# Minibinder designs against a DUF1566 domain-containing protein

The target was a DUF1566 domain-containing protein from Myxococcales.

Target sequence: MRLLPVLACSLVLACDSAKPAADPPAEAKEAEATPKPAAPEARPEPEPLPPAPEGTVVIDRKYVHTCADPTSCPTLLQDAGAAHCAGLELGGLSWRLPTLAELESWKGNAELSGFDVFHWSGSAWEEDAAQLWILDPGSDAKTTAKPDRKPFTIRCVAEPKG

Starting binder: QNNNKYKKYETKEFEFTAKGKTLTVRIEFFEDNTATVFLFIPGMKEPKVYSTMYDPDDPELKEDLKEFVKNGVKGASKKSGLTFPFKWPFQ

Predicted starting complex, target first:
């Protein structure tokens, strides 16, 4: 056990270089010959989405089942859950399992009922695609399993058409 | 973040060596039927941490864990530029 924590004081923090080097001059209002990029870059507003089907909410421009009537979140094996989503016709949309990143991004959303138990994702583990990710958004626990091993909550998501 | 809120009931640790470098594998087992695998890869400051479902009374999940770790060791070999010989040390 080496002792430690004797800070050598040299936390010579970046005191150096913290200065943005270049500025000053420039400014003087040089009424420049330069064009004005001053035209503010107008960002186009995203187009409005079609109305969300009943039983869904919009998150990050996707429709997500709330699983409060009339949508539901069954507990199924991953491969059965993927097929369940793909067979849905709600809103005329193509439903699927969410990615792990999508599930993580939805944490804390109060409109999602039952979003505090393990959910299957459609994302494969990077070291072996036979293992798929599972997330419990209520505890941040994430784990993997093969798609036919254990049932977990299936929450479908769809992208808008148009 | 792999902070598991359930109680850990066992830890196992073992090593593989290639060209004088050591890959350490630690597996922590939790009461929620998960296992967390830590791969301490030579040259990396933080371990790679992965989780998979595990139930000691389920033969399929026991075999899955072995495969899970074997694939993790293959990934560690790739990231380190070494070839660690994998041998599962448990029955």
């Amino acid at each position: 056990m080496r002792l430690l924590p004797v800070l050598a004081c040299s936390l010579v923090l970046a005191c150096d270089s913290a200065k943005p080097a270049a500025d000053p001059p420039a400014e003087a209002k040089e009424a420049e010959a330069t064009p004005k990029p001053a035209a503010p870059e107008a960002r186009p507003e995203p187009e409005p989405l079609p109305p969300a089907p009943e039983g869904t909410v919009v998150i990050d421009r996707k429709y997500v089942h709330t699983c409060a009537d009339p949508t539901s979140c069954p507990t199924l094996l991953q491969d059965a859950g993927a097929a369940h989503c793909a067979g849905l016709e709600l809103g005329g949309l193509s439903w699927r399992l969410p990615t792990l990143a999508e599930l993580e991004s939805w944490k804390g959303n109060a409109e999602l009922s039952g979003f505090d138990v393990f959910h299957w994702s459609g994302s494969a583990w990077e070291e072996d695609a036979a293992q798929l990710w599972i997330l419990d958004p209520g505890s941040d626990a994430k784990t993997t399993a093969k798609p036919d091993r254990k049932p977990f909550t299936i929450r479908c998501v769809a992208e808008p058409k148009g | 973040q792999n902070n598991n809120k359930y109680k850990k009931y066992e830890t196992k640790e073992f090593e593989f060596t290639a060209k004088g470098k050591t890959l350490t594998v630690r597996i922590e087992f939790f009461e929620d039927n998960t296992a967390t695998v830590f791969l301490f890869i030579p040259g990396m400051k933080e371990p790679k941490v992965y989780s998979t479902m595990y139930d000691p009374d389920d033969p399929e999940l026991k075999e899955d864990l072995k495969e899970f770790v074997k694939n993790g060791v293959k990934g560690a070999s790739k990231k380190s530029g070494l070839t660690f010989p994998f041998k599962w040390p448990f029955q």

All structures described here, and all gains, losses and neutral effects, are computational estimates rather than measurements.

## 1. Positions 67 and 68

The first design changed E to Y at position 67 and F to T at position 68, in the binder's first helix. The starting binder had no reliable pose from which to read contacts. After these replacements, predicted affinity was lower. The pose remained uncertain, leaving the decline unexplained.

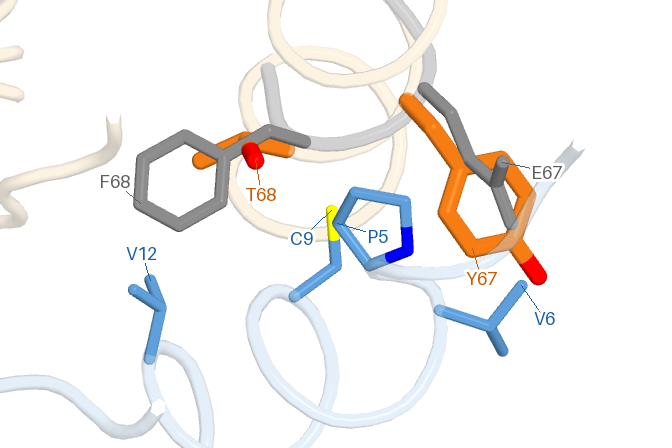
Y67 and T68 (orange), with the old side chains overlaid (gray), near target P5, V6, C9 and V12 (blue). Only one of the repeated predictions is pictured each time, with dashes for its possible hydrogen bonds; the text counts only contacts that most of the models share.

## 2. Positions 51 and 60

The starting binder next received S to T at position 51, in strand 4, and E to D at position 60, in the helix. Neither old residue had assignable contacts. Binding was expected to be poorer. Again no dependable pose emerged, and the start remained the working design.

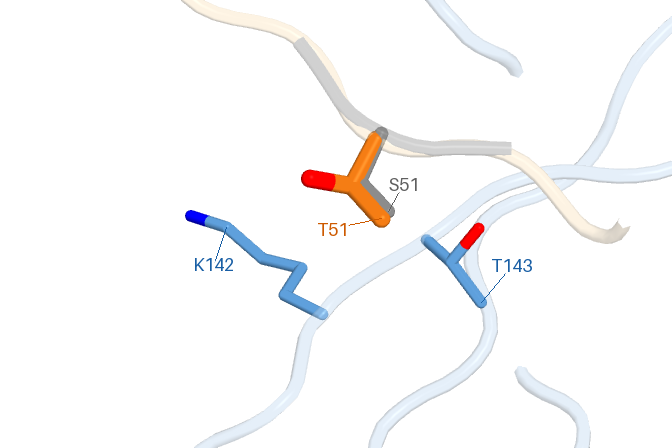
S to T at position 51, with target K142 and T143.

## 3. Positions 2 and 60

This design changed N to Q at loop position 2 and E to R at position 60, both previously without defined contacts. Modelled target engagement improved greatly, and this became the working design. Q2 hydrogen-bonded to the backbone of target K142. R60 packed against target R149 and hydrogen-bonded to its backbone, despite their like charges. Either replacement, or both, could have driven the gain.

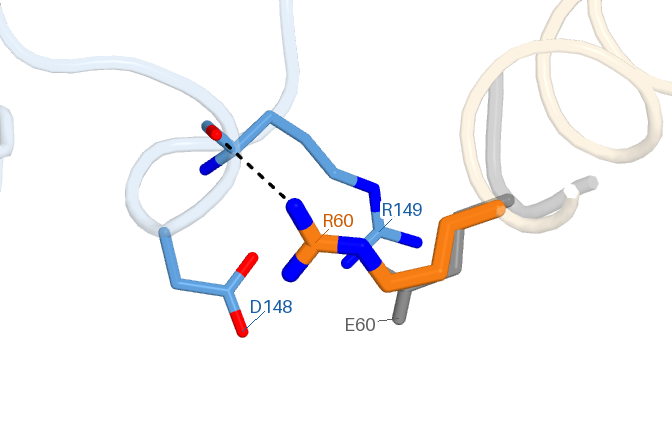
E to R at position 60, with target D148 and R149.

## 4. Position 52

The replacement was T to I at position 52, in strand 4. T52 hydrogen-bonded through its backbone to target T143, and also bonded to the backbone of T144. Predicted affinity was about the same, and T52 was kept. Isoleucine retained only the bond to T143, suggesting that another beta-branched residue could substitute without the hydroxyl.

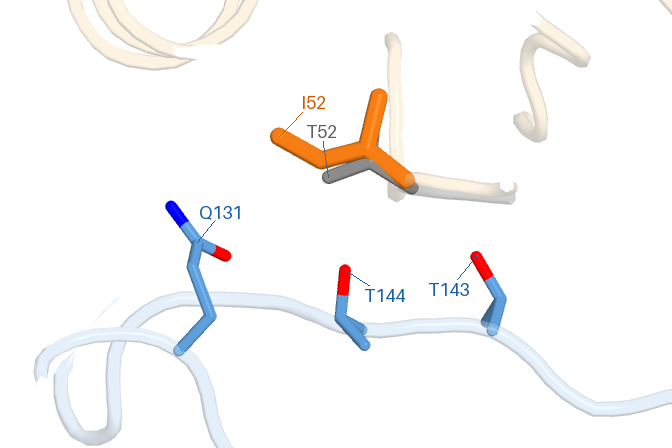
T to I at position 52, with target Q131, T143 and T144.

## 5. Position 61

This design changed L to D at position 61, where the helix packed against target R149 and K150. Binding was expected to be much poorer, and leucine stayed. D61 formed a salt bridge with target K150, but the pose shifted. Despite new packing elsewhere, binder D55 lost its own bridge to K150 and R60 lost its backbone bond. The long stems of these basic target residues probably suited a hydrophobic neighbor better.

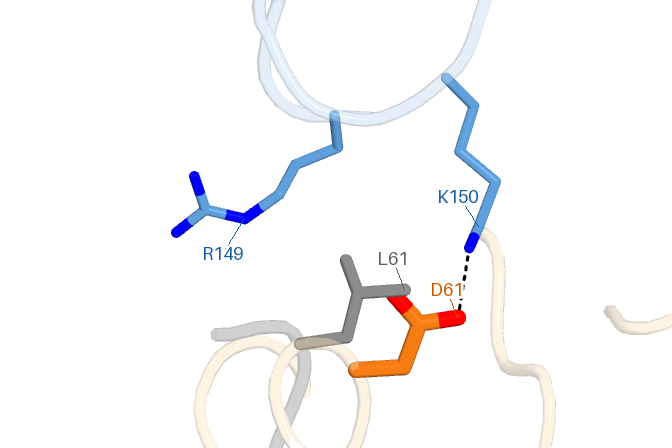
L to D at position 61, with target R149 and K150.

## 6. Positions 55 and 64

The replacements were D to W at loop position 55 and D to Q at helix position 64. D55 formed a salt bridge with target K150, and D64 with K146 and R149. Modelled engagement fell sharply, and both aspartates were retained. No reliable pose remained, plausibly because acidic partners for this basic patch had been removed.

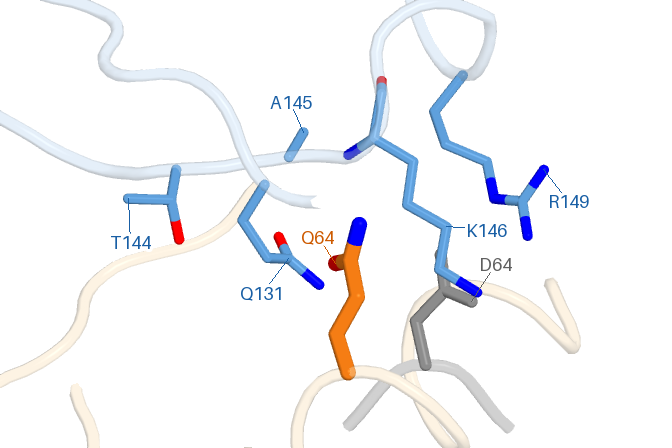
D to Q at position 64, overlaid on the earlier pose with target K146 and R149.

## 7. Positions 2 and 51

This design changed Q to W at position 2 and S to H at position 51. Q2 bonded to the backbone of target K142, while S51 packed on and hydrogen-bonded to T143 and paired with the T144 backbone. Predicted affinity was far lower, and the pair was dropped. The pose was uncertain. Histidine may have crowded the paired strands, although tryptophan could also have contributed.

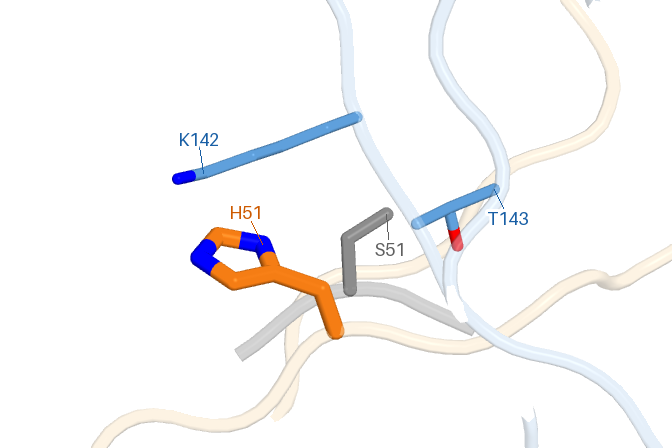
S to H at position 51, with target K142 and T143.

## 8. Positions 61 and 71

The helix received L to P at position 61 and N to F at position 71. L61 rested against target R149 and K150, whereas N71 had no consistent contact. Binding was expected to be much weaker, so neither was kept. The model found no dependable pose. Proline may have distorted the helix, but its effect was not isolated.

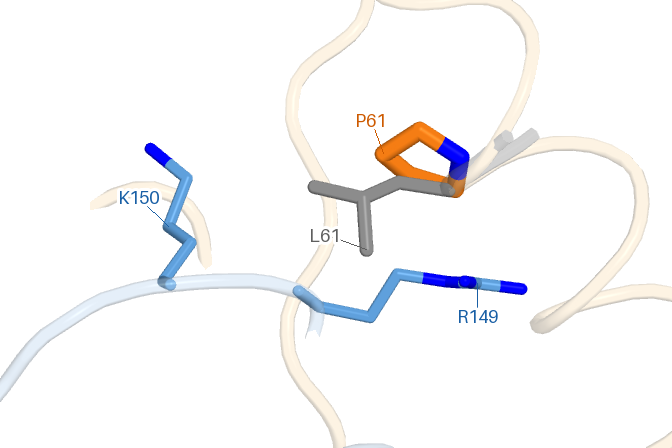
L to P at position 61, overlaid on the earlier pose with target R149 and K150.

## 9. Positions 51 and 60

This design combined S to N at position 51 with R to E at position 60. The old residues engaged target T143 and T144, and target R149, respectively. Computed engagement was greatly reduced, and the working design stood. The complex became uncertain, even though glutamate complemented target R149 in charge. Fit at these positions may have mattered more than charge alone.

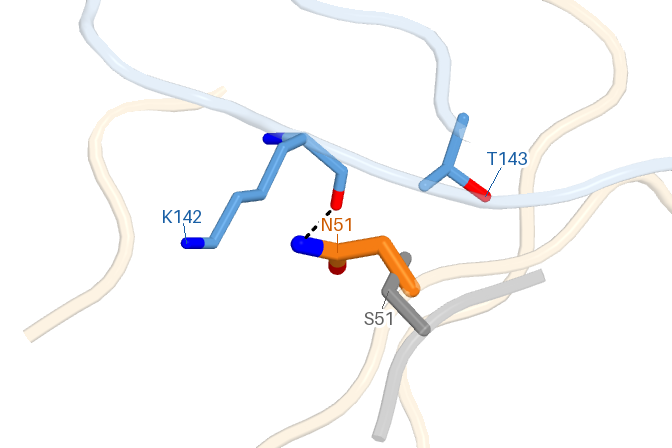
S to N at position 51, with target K142 and T143.

## 10. Positions 33 and 34

Strand 3 received N to S at position 33 and T to D at position 34. N33 only grazed target K150, while T34 packed against T143. Predicted affinity dropped steeply, and both replacements were discarded. No trustworthy pose remained. A charge at the packed position 34 was a plausible but unproven cause.

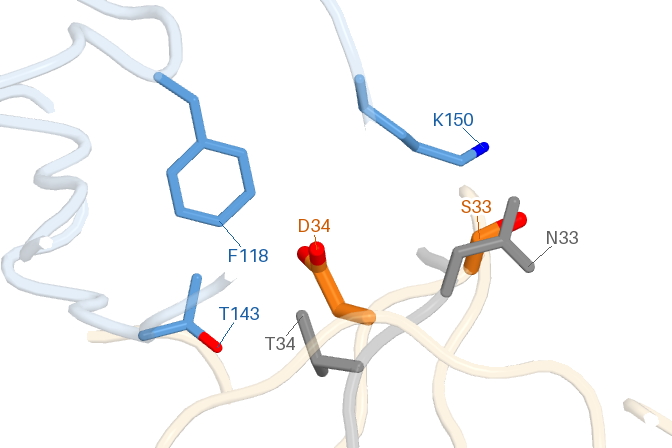
S33 and D34, overlaid on the earlier pose with target F118, T143 and K150.

## 11. Position 51

The sole replacement was S to G at position 51, removing the side chain that touched target T143. Binding was expected to be much poorer, and serine stayed. Glycine preserved the backbone bonds but lost the side-chain bond and packing. Binder T34 and D55 also lost their contacts with target T143 and K150. Backbone pairing alone was apparently insufficient.

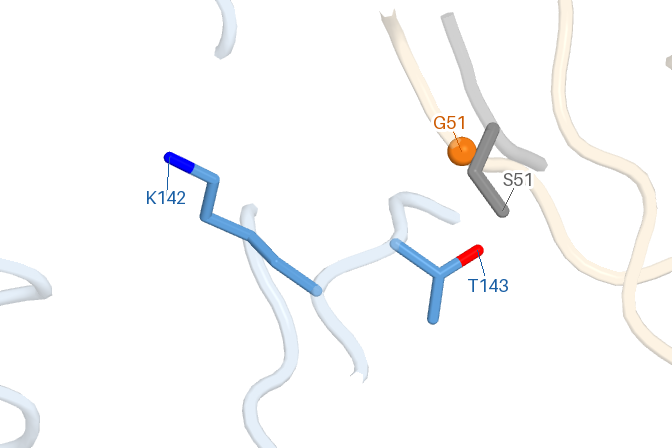
S to G at position 51, with target K142 and T143.

## 12. Positions 51 and 52

This design changed S to T at position 51 and T to S at position 52, both of which hydrogen-bonded with target T143 and T144. Modelled engagement declined sharply, and the swap was not adopted. Both hydroxyls survived, yet the pose became unreliable, suggesting that shape mattered too. Threonine may have been too bulky at 51, although the accompanying replacement prevented a firm assignment.

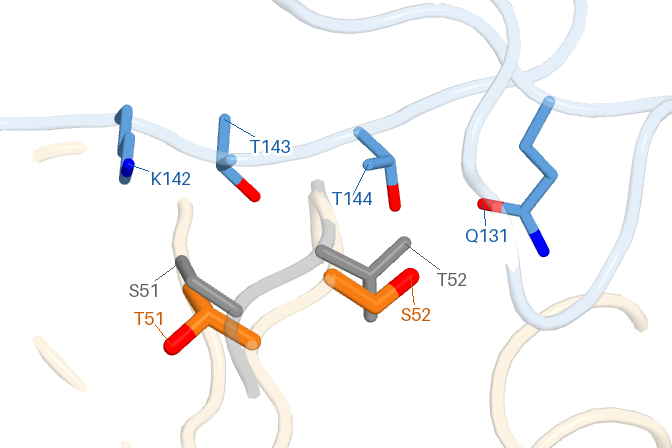
T51 and S52, with target Q131, K142, T143 and T144.

## 13. Position 60

The replacement was R to K at position 60, where arginine packed on target R149 and bonded to its backbone. Predicted affinity was lower, and R60 was retained. Lysine kept the packing and the like-charge contact but lost the hydrogen bond, while binder Y50 gained packing on target E127. Arginine's value probably lay in the reach and hydrogen bonding of its guanidinium group.

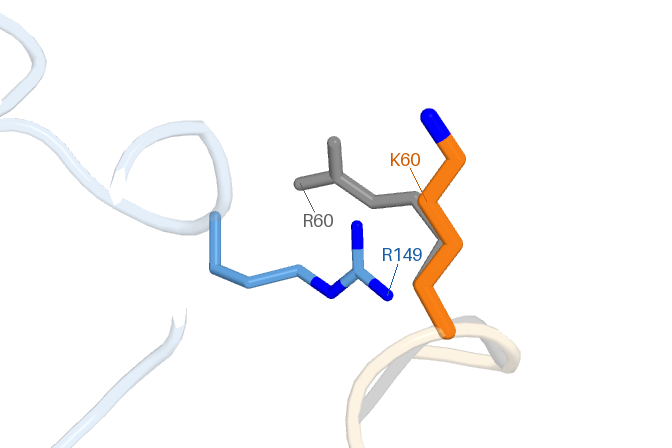
R to K at position 60, with target R149.

## 14. Position 68

This design changed F to M at position 68, where the helix packed against target W125. Binding was expected to be better, and this became the working design. Methionine also packed on W125, and the pose shifted. The contacts did not explain the gain, though a flexible side chain may have settled more easily against the indole.

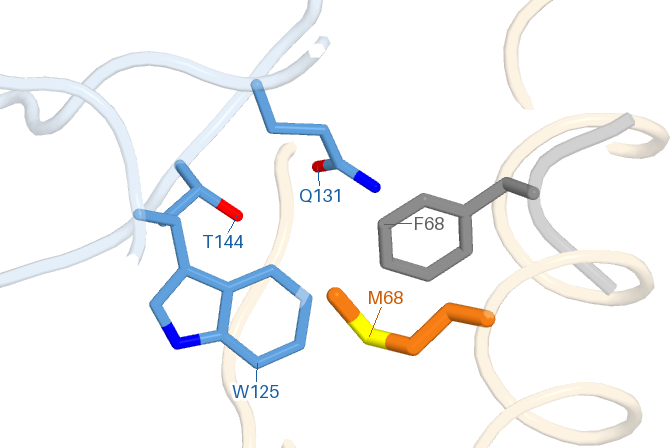
F to M at position 68, with target W125, Q131 and T144.

## 15. Positions 52 and 55

The replacements were T to H at position 52 and D to H at position 55. T52 now hydrogen-bonded with target Q131, T143 and T144, while D55 only brushed K150. Computed engagement was much reduced, and neither was carried forward. The binder adopted a different pose, in which H52 lacked the T144 bond and H55 had no consistent contact. Isoleucine had lost that bond without penalty, so histidine's shape or the missing acid was a likelier cause.

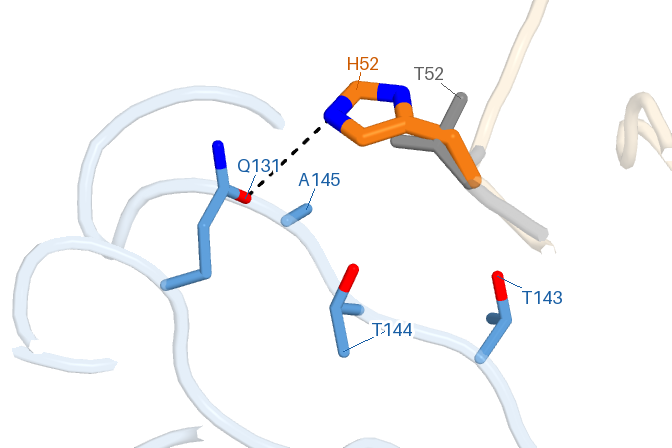
T to H at position 52, with target Q131, T143, T144 and A145.

## 16. Positions 32 and 71

This design changed D to N at loop position 32 and N to H at position 71. D32 packed on target F118, and N71 lightly touched D128. Predicted affinity was higher, and this became the working design. In a shifted pose, H71 packed on target W125 and E127 and hydrogen-bonded to E127, while N32 only grazed F118 and A141. Binder Y50 and M53 gained hydrogen bonds to target E127 and T143, respectively. A polar ring plausibly suited this aromatic and acidic site, but the replacements were not tested separately.

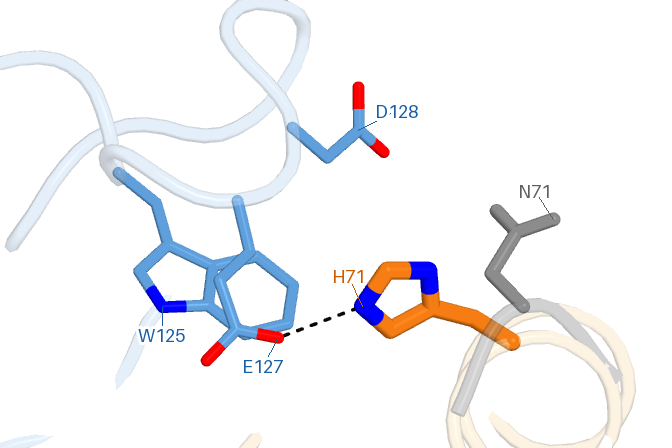
N to H at position 71, with target W125, E127 and D128.

## 17. Position 68

The replacement was M to F at position 68, where methionine lay against target W125. Binding was expected to be poorer, and M68 was kept. Phenylalanine packed on target W125 and Q131, and binder T52 regained its bond to Q131. However, binder K48, Y50 and H71 all lost their polar contacts with target E127. The rigid ring probably disturbed this neighboring network.

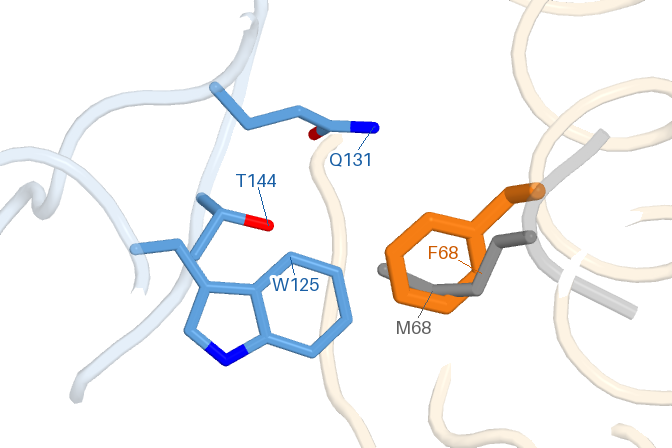
M to F at position 68, with target W125, Q131 and T144.

## 18. Positions 46 and 64

This design changed E to W at loop position 46 and D to W at position 64. E46 had no persistent contact, whereas D64 formed salt bridges with target K146 and R149. Modelled engagement was far lower, and the pair was rejected. No reliable pose remained. As in design 6, losing the acid at 64 was a likely cause but was not isolated.

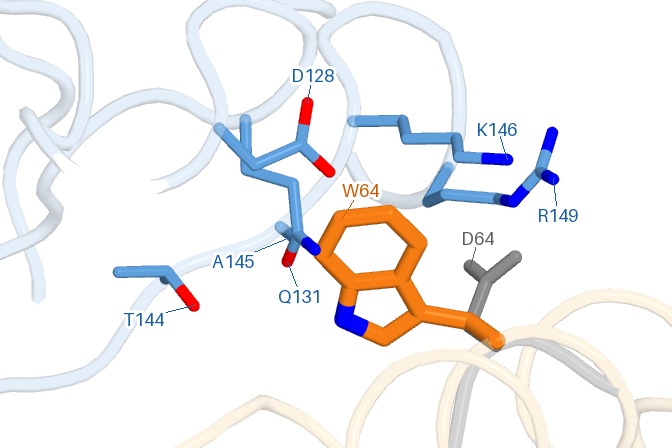
D to W at position 64, overlaid on the earlier pose with target Q131, K146 and R149.

## What the target wants from a binder

The best overall was design 16, carrying Q2, N32, R60, M68 and H71. It was predicted to bind far better than the start, with a confidently modelled interface.

Final binder: QQNNKYKKYETKEFEFTAKGKTLTVRIEFFENNTATVFLFIPGMKEPKVYSTMYDPDDPRLKEDLKEMVKHGVKGASKKSGLTFPFKWPFQ

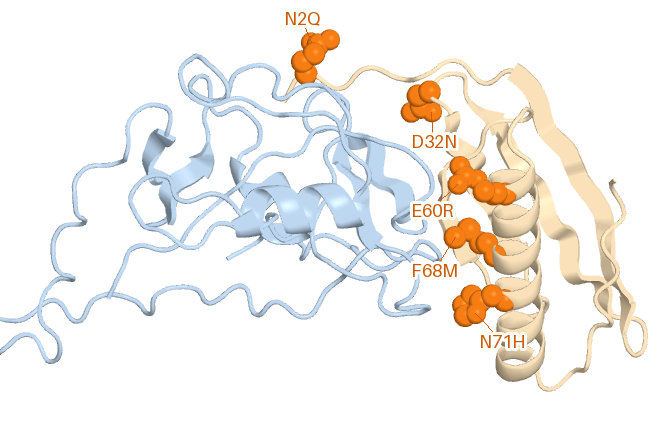
The final complex, with the target pale blue, the binder pale orange and the changed side chains as orange spheres.

The predictions favored a binder strand paired with target T143 and T144. Serine, with its small hydroxyl side chain, suited position 51, and threonine or isoleucine suited 52. Alongside them, binder M53 packed on target I134, A145 and F152, and binder T34 on target F118 and T143.

At the target's basic patch of K146, R149 and K150, the favored binder had acids at 55, 64 and 67, hydrophobic leucine at 61, and arginine at 60 reaching the backbone of target D148 and R149. Near target W125 and E127, the predictions favored flexible methionine at 68, with binder K48, Y50 and H71 supplying polar contacts to E127.

The single replacements to avoid, according to the predictions, were glycine at 51, lysine at 60, aspartate at 61 and phenylalanine at 68. Larger residues at 51, histidine at 52, aspartate at 34, proline at 61 and loss of the acid at 55 or 64 were also disfavored, though only tested in pairs.